# A nanobody against FabG

The target is a fungal (leotiomyceta) FabG, or 3-oxoacyl-[acyl-carrier-protein] reductase. The site consists mostly of loops, with neighboring helices and strands.

Target sequence: MTDSIRDKVIAVTGAGSGIGRSTAIQLNKQGAKLSLVDLDPVGLANTMKILEDEGISKDVFSLVVDVSDANQVSDWIDKTVSRFGRLDGAANIAGIFKPKSLFNSTMQDWDLMMNVNAKGVCNCLQAQIAGIGDRGGSIVTVASAAGIRALPSAPVYAASKHAVVGLCASVAAEVGSKNIRINTVAPGFIDTPMTQSTVPRDANGEPATDRANPITRAAHPDEVASVIVFLLSEQASFVTGACWPVDGGNTI

Starting nanobody (VHH): EVQLVESGGGLVQPGGSLRLSCAASGRTDDIVFMAWFRQAPGQEREFVAGIFIELPIILYADSVRGRFTNSRDNSKNTLYLQMNSLRAEDTAVYYCAAVDLVPDDDNPGPYYFDYWGQGTLVTVSS

Predicted complex (target, then binder):
Amino acid sequence: MTDSIRDKVIAVTGAGSGIGRSTAIQLNKQGAKLSLVDLDPVGLANTMKILEDEGISKDVFSLVVDVSDANQVSDWIDKTVSRFGRLDGAANIAGIFKPKSLFNSTMQDWDLMMNVNAKGVCNCLQAQIAGIGDRGGSIVTVASAAGIRALPSAPVYAASKHAVVGLCASVAAEVGSKNIRINTVAPGFIDTPMTQSTVPRDANGEPATDRANPITRAAHPDEVASVIVFLLSEQASFVTGACWPVDGGNTI
Amino acid sequence: EVQLVESGGGLVQPGGSLRLSCAASGRTDDIVFMAWFRQAPGQEREFVAGIFIELPIILYADSVRGRFTNSRDNSKNTLYLQMNSLRAEDTAVYYCAAVDLVPDDDNPGPYYFDYWGQGTLVTVSS
Repeated sequence: MTDSIRDKVIAVTGAGSGIGRSTAIQLNKQGAKLSLVDLDPVGLANTMKILEDEGISKDVFSLVVDVSDANQVSDWIDKTVSRFGRLDGAANIAGIFKPKSLFNSTMQDWDLMMNVNAKGVCNCLQAQIAGIGDRGGSIVTVASAAGIRALPSAPVYAASKHAVVGLCASVAAEVGSKNIRINTVAPGFIDTPMTQSTVPRDANGEPATDRANPITRAAHPDEVASVIVFLLSEQASFVTGACWPVDGGNTI
Repeated sequence: EVQLVESGGGLVQPGGSLRLSCAASGRTDDIVFMAWFRQAPGQEREFVAGIFIELPIILYADSVRGRFTNSRDNSKNTLYLQMNSLRAEDTAVYYCAAVDLVPDDDNPGPYYFDYWGQGTLVTVSS
């Protein structure tokens, strides 16, 4: 593992749970200075406690932020640069999931999903690119397998994640000359500490056949976090504008 | 407003079975995920099982997998928890909970749930 993460200042959204927590932990172990946000103050506090128990909590700043609020995001990045003197990269991991068929979806459902999942990423990119400035850096955003393939009974969620993929690719083309790389990852099913599930099951307990991966299990959040950390590192120096499935082959 | 009412708790011997029910009423159209949580004395509420309303996905905590079955009657907006092979450590107040959105990379913890029932006590004792 290279030293390219050591002493880098990395901003992470969605850090209170899941992939975001795993990413924060892996970055901290590699010596990064962290600026962590989540809307859930309890989840964020739990992440901070894990980092404290690992022994490097004084290089970590945290704040409760709603990514759909551009002013909160701008304020967060300003505080990050004020605290650490710089910003070198970001992992935009925050997202929500409200699965409803199209015929049960409302425009309020649409607005909520788009505001958090898509507009939230846009808010973060604008602030983070400004905070990185001339020094160059790397930003990784989490889309979903639903951002590159169909997901029945969740078309609004899928639309929001497709928007993320398109937005990030276009921004990557704009900022490459500033030595800023922008990439997305598209995770499949993630096994969480609460369930330890390996295969999704229907209402009868049978495997859901349309969700079978070639690697026949759900991923641990660390498996997605490792790809995010790689894309943040100088080892990925020629990777930009990419959308990488991390889904056990679900979307092939 | 959504109201959740649990029933079916009681005293049972180790190895026994109970079936919990949770009836949802009110404005339930936006609910996307319903779950059972439990809380033993002096402990935090913990996730037991959950079901998405419009996805064929049912989730279980490791401690209950294979012993508990989560299901739903769509026509009655009723969530069920069939608990088999009960153990002393299953003793807790069981809560039904519902939410209209979840984090997209984790099962929701108690913070995300908007609606809670009053709880029903399950005691597993010799």

Numbering is sequential along each chain, not by antibody convention. None of these binders has been made or tested, so all structures and binding effects are predictions. Each candidate is built on the working design, the best so far, and compared with it.

## CDR3 and nearby CDR2 contacts

Predicted affinity with threonine in place of Ile57 and asparagine in place of Pro103 turns out lower. In CDR2, position 57 trades the target's Phe189 for Pro200. In CDR3, Asn103 hydrogen-bonds to target Ser17, where proline made only glancing contacts. Lost hydrophobic packing or lost loop rigidity could outweigh that bond.

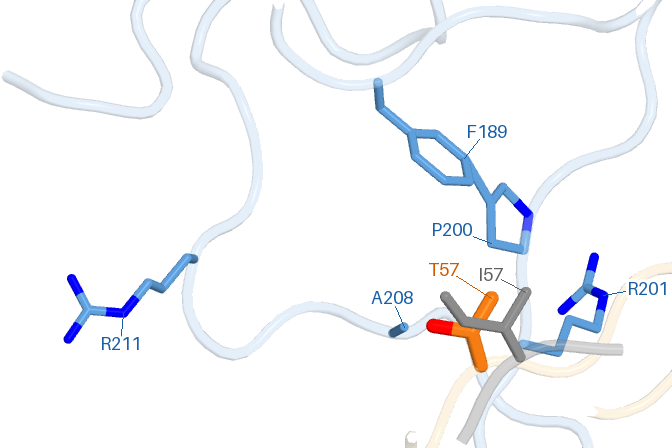
Threonine in place of Ile57 near target Phe189 and Pro200, with the old side chain gray, the new orange and target residues blue. Here and below, any dashes link polar atoms that lie close in one sampled model; the description keeps to bonds found in a majority of the models.

Leucine in place of both Glu54 and Asp105, with glutamine in place of Asn107, leaves modelled binding about the same. Leu54 gives up hydrogen bonds to target Ser101, Asn104 and Ser153, and Gln107 finds no steady partner. Leu105 loses a backbone hydrogen bond to target Ile19 but packs against Ile19 and Pro187, perhaps compensating as the pose shifts.

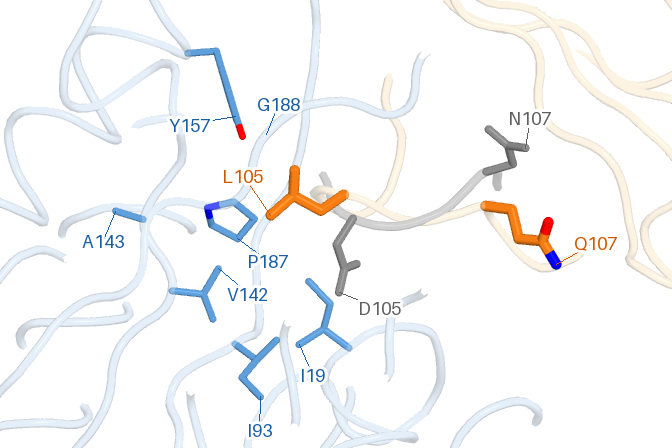
Leucine in place of Asp105 and glutamine in place of Asn107, with target Ile19 and Pro187.

Threonine in place of both Asp104 and Asn107 is predicted to disfavor binding. Thr104 keeps the backbone hydrogen bond to target Gly95 but loses the hydrogen bond to Tyr157 and the salt bridge to Lys161. Thr107 gains packing against target Thr195, probably too little to offset the missing carboxylate.

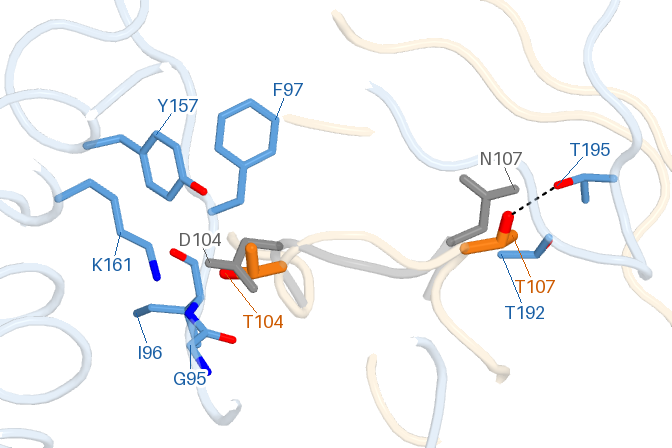
Threonine in place of Asp104 and Asn107, with target Gly95, Tyr157, Lys161 and Thr195.

## Around the target's Phe97 and Phe189 loops

Glycine in place of Leu55, lysine in place of Leu101 and proline in place of Tyr112, versus the working design: far weaker in prediction, with no reliable placement. Leu55 had covered target Phe97 and Pro99, and Leu101 had met Ile96, Lys98 and Leu112. Removing both hydrophobic contacts is a plausible cause, although proline may also distort CDR3.

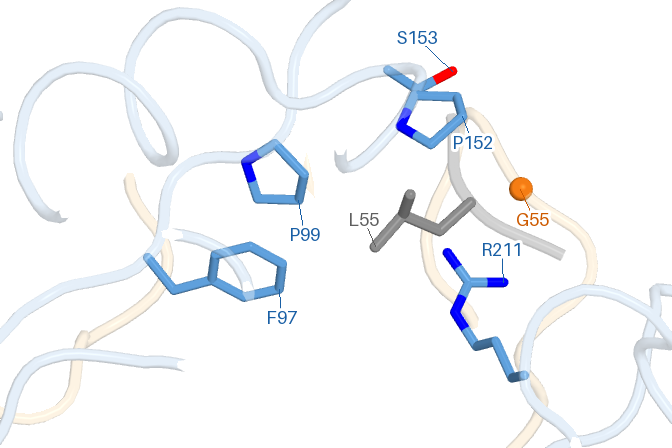
Glycine in place of Leu55, laid onto the earlier pose beside target Phe97 and Pro99.

The candidate with tryptophan in place of Phe52, arginine in place of Glu54 and aspartate in place of Tyr112 is expected to be less able to bind. Trp52 retains packing on target Phe97 and Pro99, but Arg54 loses glutamate's hydrogen bonds. Asp112 approaches the target's Asp40, so repulsion may contribute.

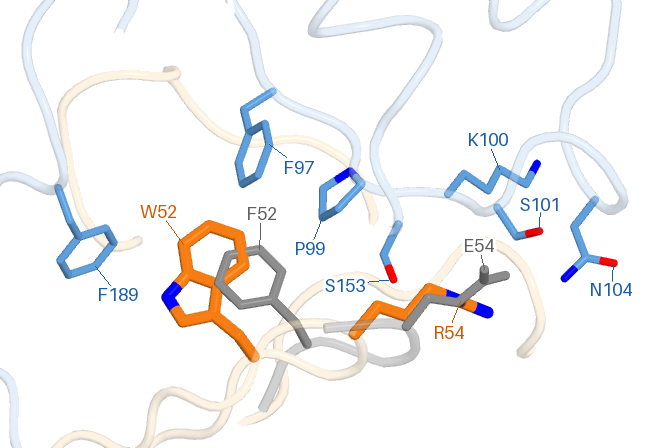
Tryptophan in place of Phe52 and arginine in place of Glu54, with target Phe97, Pro99 and Asn104.

Computed affinity with glutamate in place of Ile57 and glutamine in place of Asp100 turns out far lower, without a dependable pose. An acid replaces the side chain that packed on target Phe189, and the charge that paired with target Lys98 disappears. Either could be responsible.

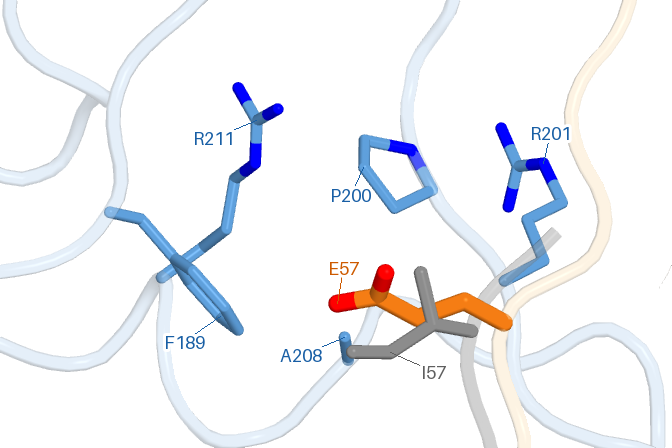
Glutamate in place of Ile57, with target Phe189 and Pro200.

## The Ile19 contact and the edges of the site

In this binder, asparagine in place of Asp105 and threonine in place of Tyr111 boost predicted binding, and both carry forward into the working design. Asn105 still packs on target Ile19 but loses the backbone hydrogen bond; a neutral group may be cheaper to bury there. Thr111 largely withdraws from target Asp40 and Pro41, while the binder's Glu54 gains a hydrogen bond to Ser101.

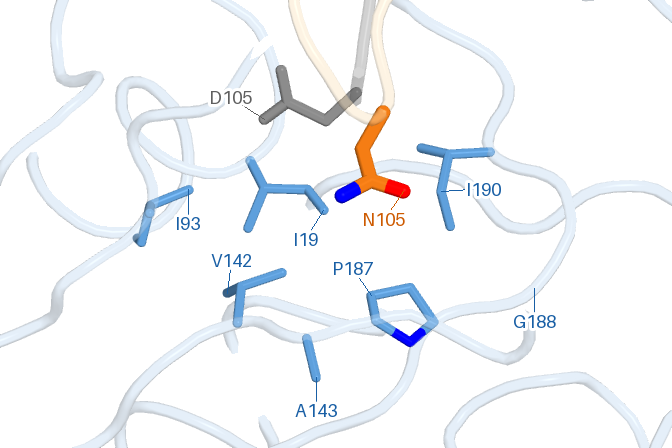
Asparagine in place of Asp105, with target Ile19, Val142 and Pro187.

Valine in place of Ile58 and phenylalanine in place of Thr111 together disfavor binding in the model. Val58 preserves a backbone hydrogen bond to target Arg201, and Phe111 adds packing against Leu39, Asp40 and Pro41. However, the binder's Glu54 loses its new Ser101 bond and its packing on Asn104, which may matter more.

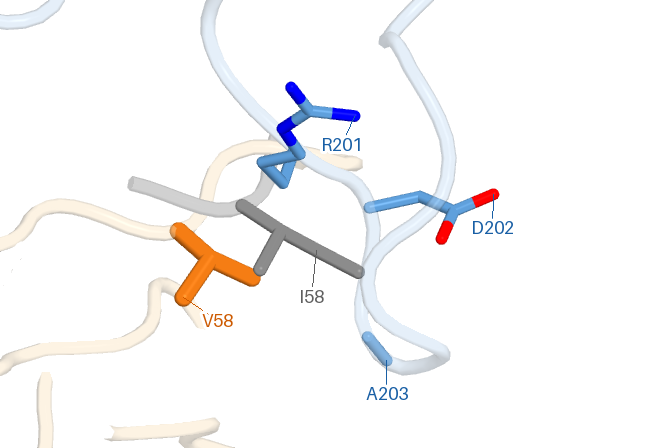
Valine in place of Ile58, with target Arg201, Asp202 and Ala203.

## Along the target's Phe189 to Arg201 stretch

Leucine in place of Ile57, histidine in place of Asn107 and aspartate in place of Gly109, versus the working design: roughly equivalent predicted binding. Leu57 keeps target Pro200 but releases Phe189 and Ala208. His107 preserves the hydrogen bond to target Thr195, and Asp109 has no lasting contact.

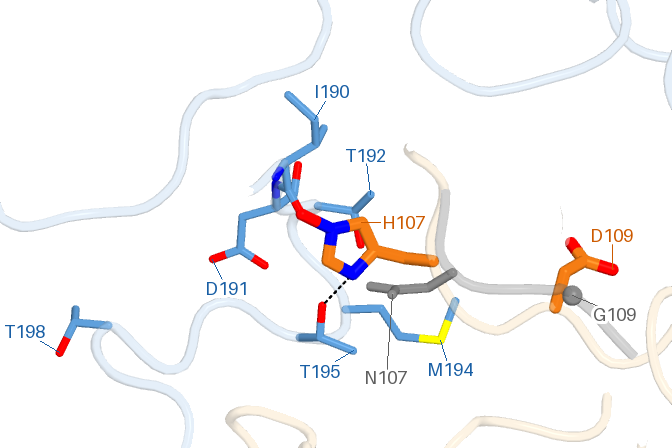
Histidine in place of Asn107 and aspartate in place of Gly109, with target Thr192, Met194 and Thr195.

With aspartate in place of Phe52, leucine in place of Ile57 and lysine in place of Asp100, the binder is expected to be far less able to bind, and no credible pose emerges. Leu57 was just tolerated, so suspicion falls on the other substitutions. Asp52 removes the ring from target Phe97 and Pro99, while Lys100 puts positive charge near target Lys98.

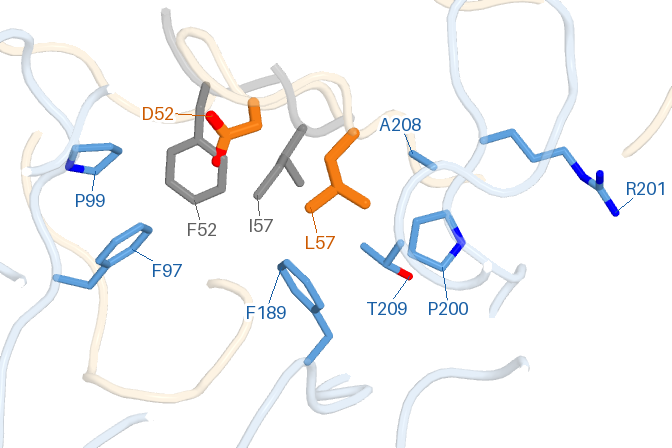
Aspartate in place of Phe52 and leucine in place of Ile57, with target Phe97, Pro99 and Phe189.

Predicted affinity with glycine in place of Pro56, arginine in place of Ile57 and threonine in place of Ile58 turns out essentially unchanged. Gly56, like proline, makes little contact. Arg57 still packs on target Phe189, adding a salt bridge to Asp191 and hydrogen bonds to Ile190 and Ser197. Thr58 switches its backbone pairing from target Arg201 to Thr198. The cost of shedding water may cancel these polar gains.

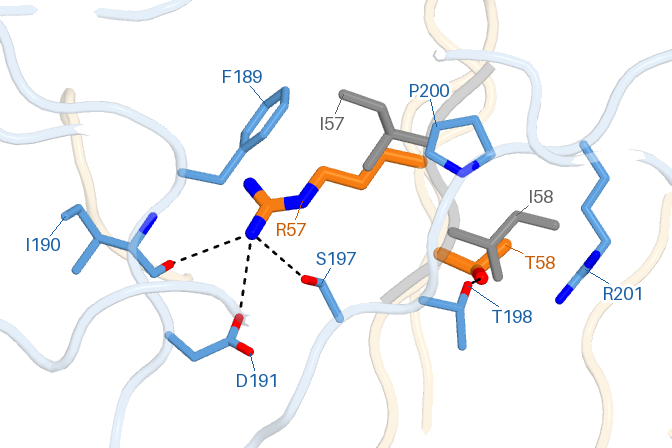
Arginine in place of Ile57 and threonine in place of Ile58, with target Phe189, Asp191, Ser197 and Thr198.

## The flanks of the CDR3 tip

Valine in place of both Ile58 and Leu101, with asparagine in place of Gly109, boosts computed binding, and all three enter the working design. The pose shifts. Val101 keeps target Ile96 and Lys98 but releases Leu112, Val58 lets go of Arg201, and Asn109 has no steady partner. The contacts do not explain the gain.

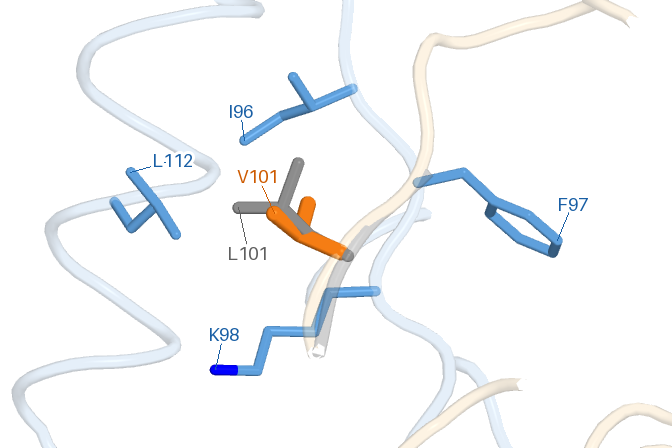
Valine in place of Leu101, with target Ile96, Lys98 and Leu112.

Serine in place of Pro103 and phenylalanine in place of Thr111 are predicted to disfavor binding. Ser103, like proline, only grazes target Gly95 and Ile96. Phe111 again packs on target Leu39, Asp40 and Pro41, and the binder's Glu54 again loses packing on Asn104, here with a shifted pose. The ring may draw the binder off its preferred seat, or serine may loosen CDR3.

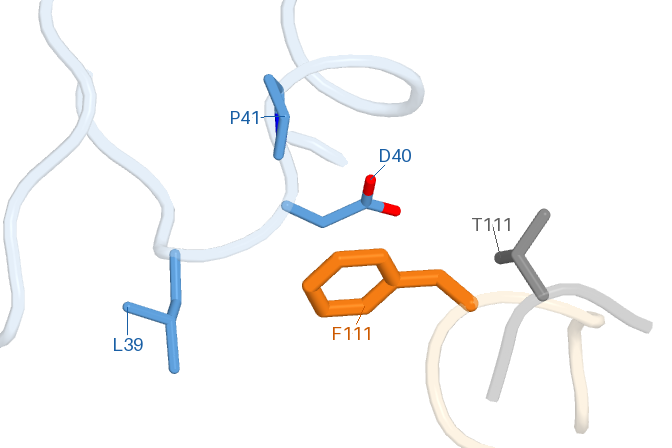
Phenylalanine in place of Thr111, with target Leu39, Asp40 and Pro41.

Isoleucine in place of Val32, leucine in place of Asp100 and serine in place of Pro108, versus the working design: weaker in prediction. In CDR1, Ile32 retains packing on target Lys98, Pro99 and Lys100. Leu100, like the aspartate, only brushes Lys98, and Ser108 skims target Thr192 and Thr195. The pose shifts, but the contacts offer no clear cause.

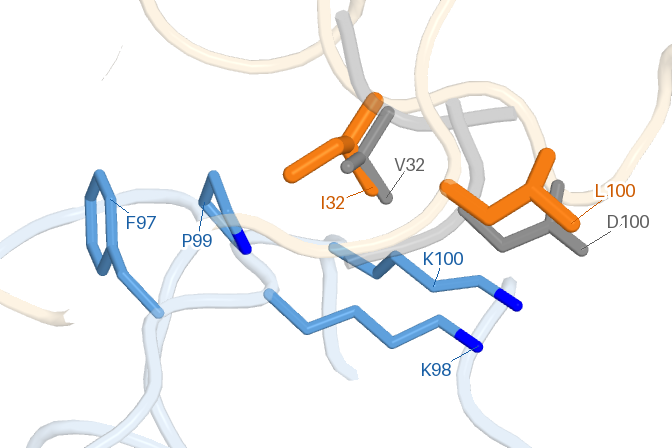
Isoleucine in place of Val32 and leucine in place of Asp100, with target Lys98, Pro99 and Lys100.

## What the target wants

The best design carries Val58, Val101, Asn105, Asn109 and Thr111. It is predicted to bind far better than the start, with moderate confidence in its interface.

Final sequence: EVQLVESGGGLVQPGGSLRLSCAASGRTDDIVFMAWFRQAPGQEREFVAGIFIELPIVLYADSVRGRFTNSRDNSKNTLYLQMNSLRAEDTAVYYCAAVDVVPDNDNPNPTYFDYWGQGTLVTVSS

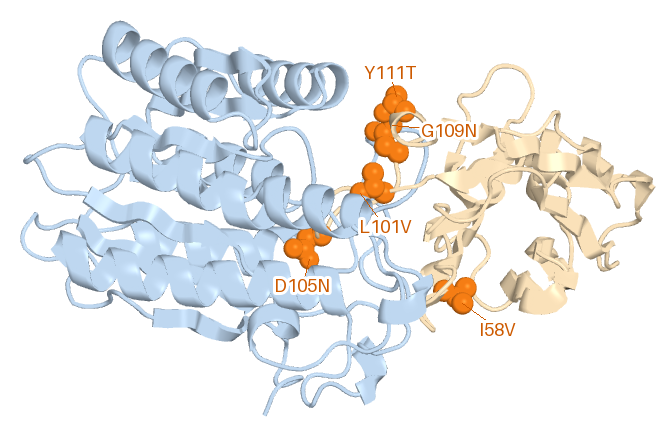
The final complex, with the target pale blue, the binder pale orange and side chains that differ from the start as orange spheres.

Substitutions always came in groups, so individual assignments remain inferences. The predictions favor hydrophobic cover for the target's Ile96 to Lys100 loop from the binder's Val32, Phe52, Leu55, Val101 and Val102. They favor Asp104 reaching target Tyr157 and Lys161, with neutral Asn105 against Ile19. In the final model, Asp30 pairs with target Lys98 and Lys100, Asp106 hydrogen-bonds to Ser17, and Glu54 hydrogen-bonds around Asn104, although one candidate tolerates its loss. Position 57, near target Phe189, accepts isoleucine, leucine or arginine.

The predictions argue against acids at binder positions 52, 57 and 112, stripping the hydrophobic side chains at 55 and 101, and an aromatic ring at 111. Every candidate replacing Asp100 or Pro103 also fares worse, so both are best kept.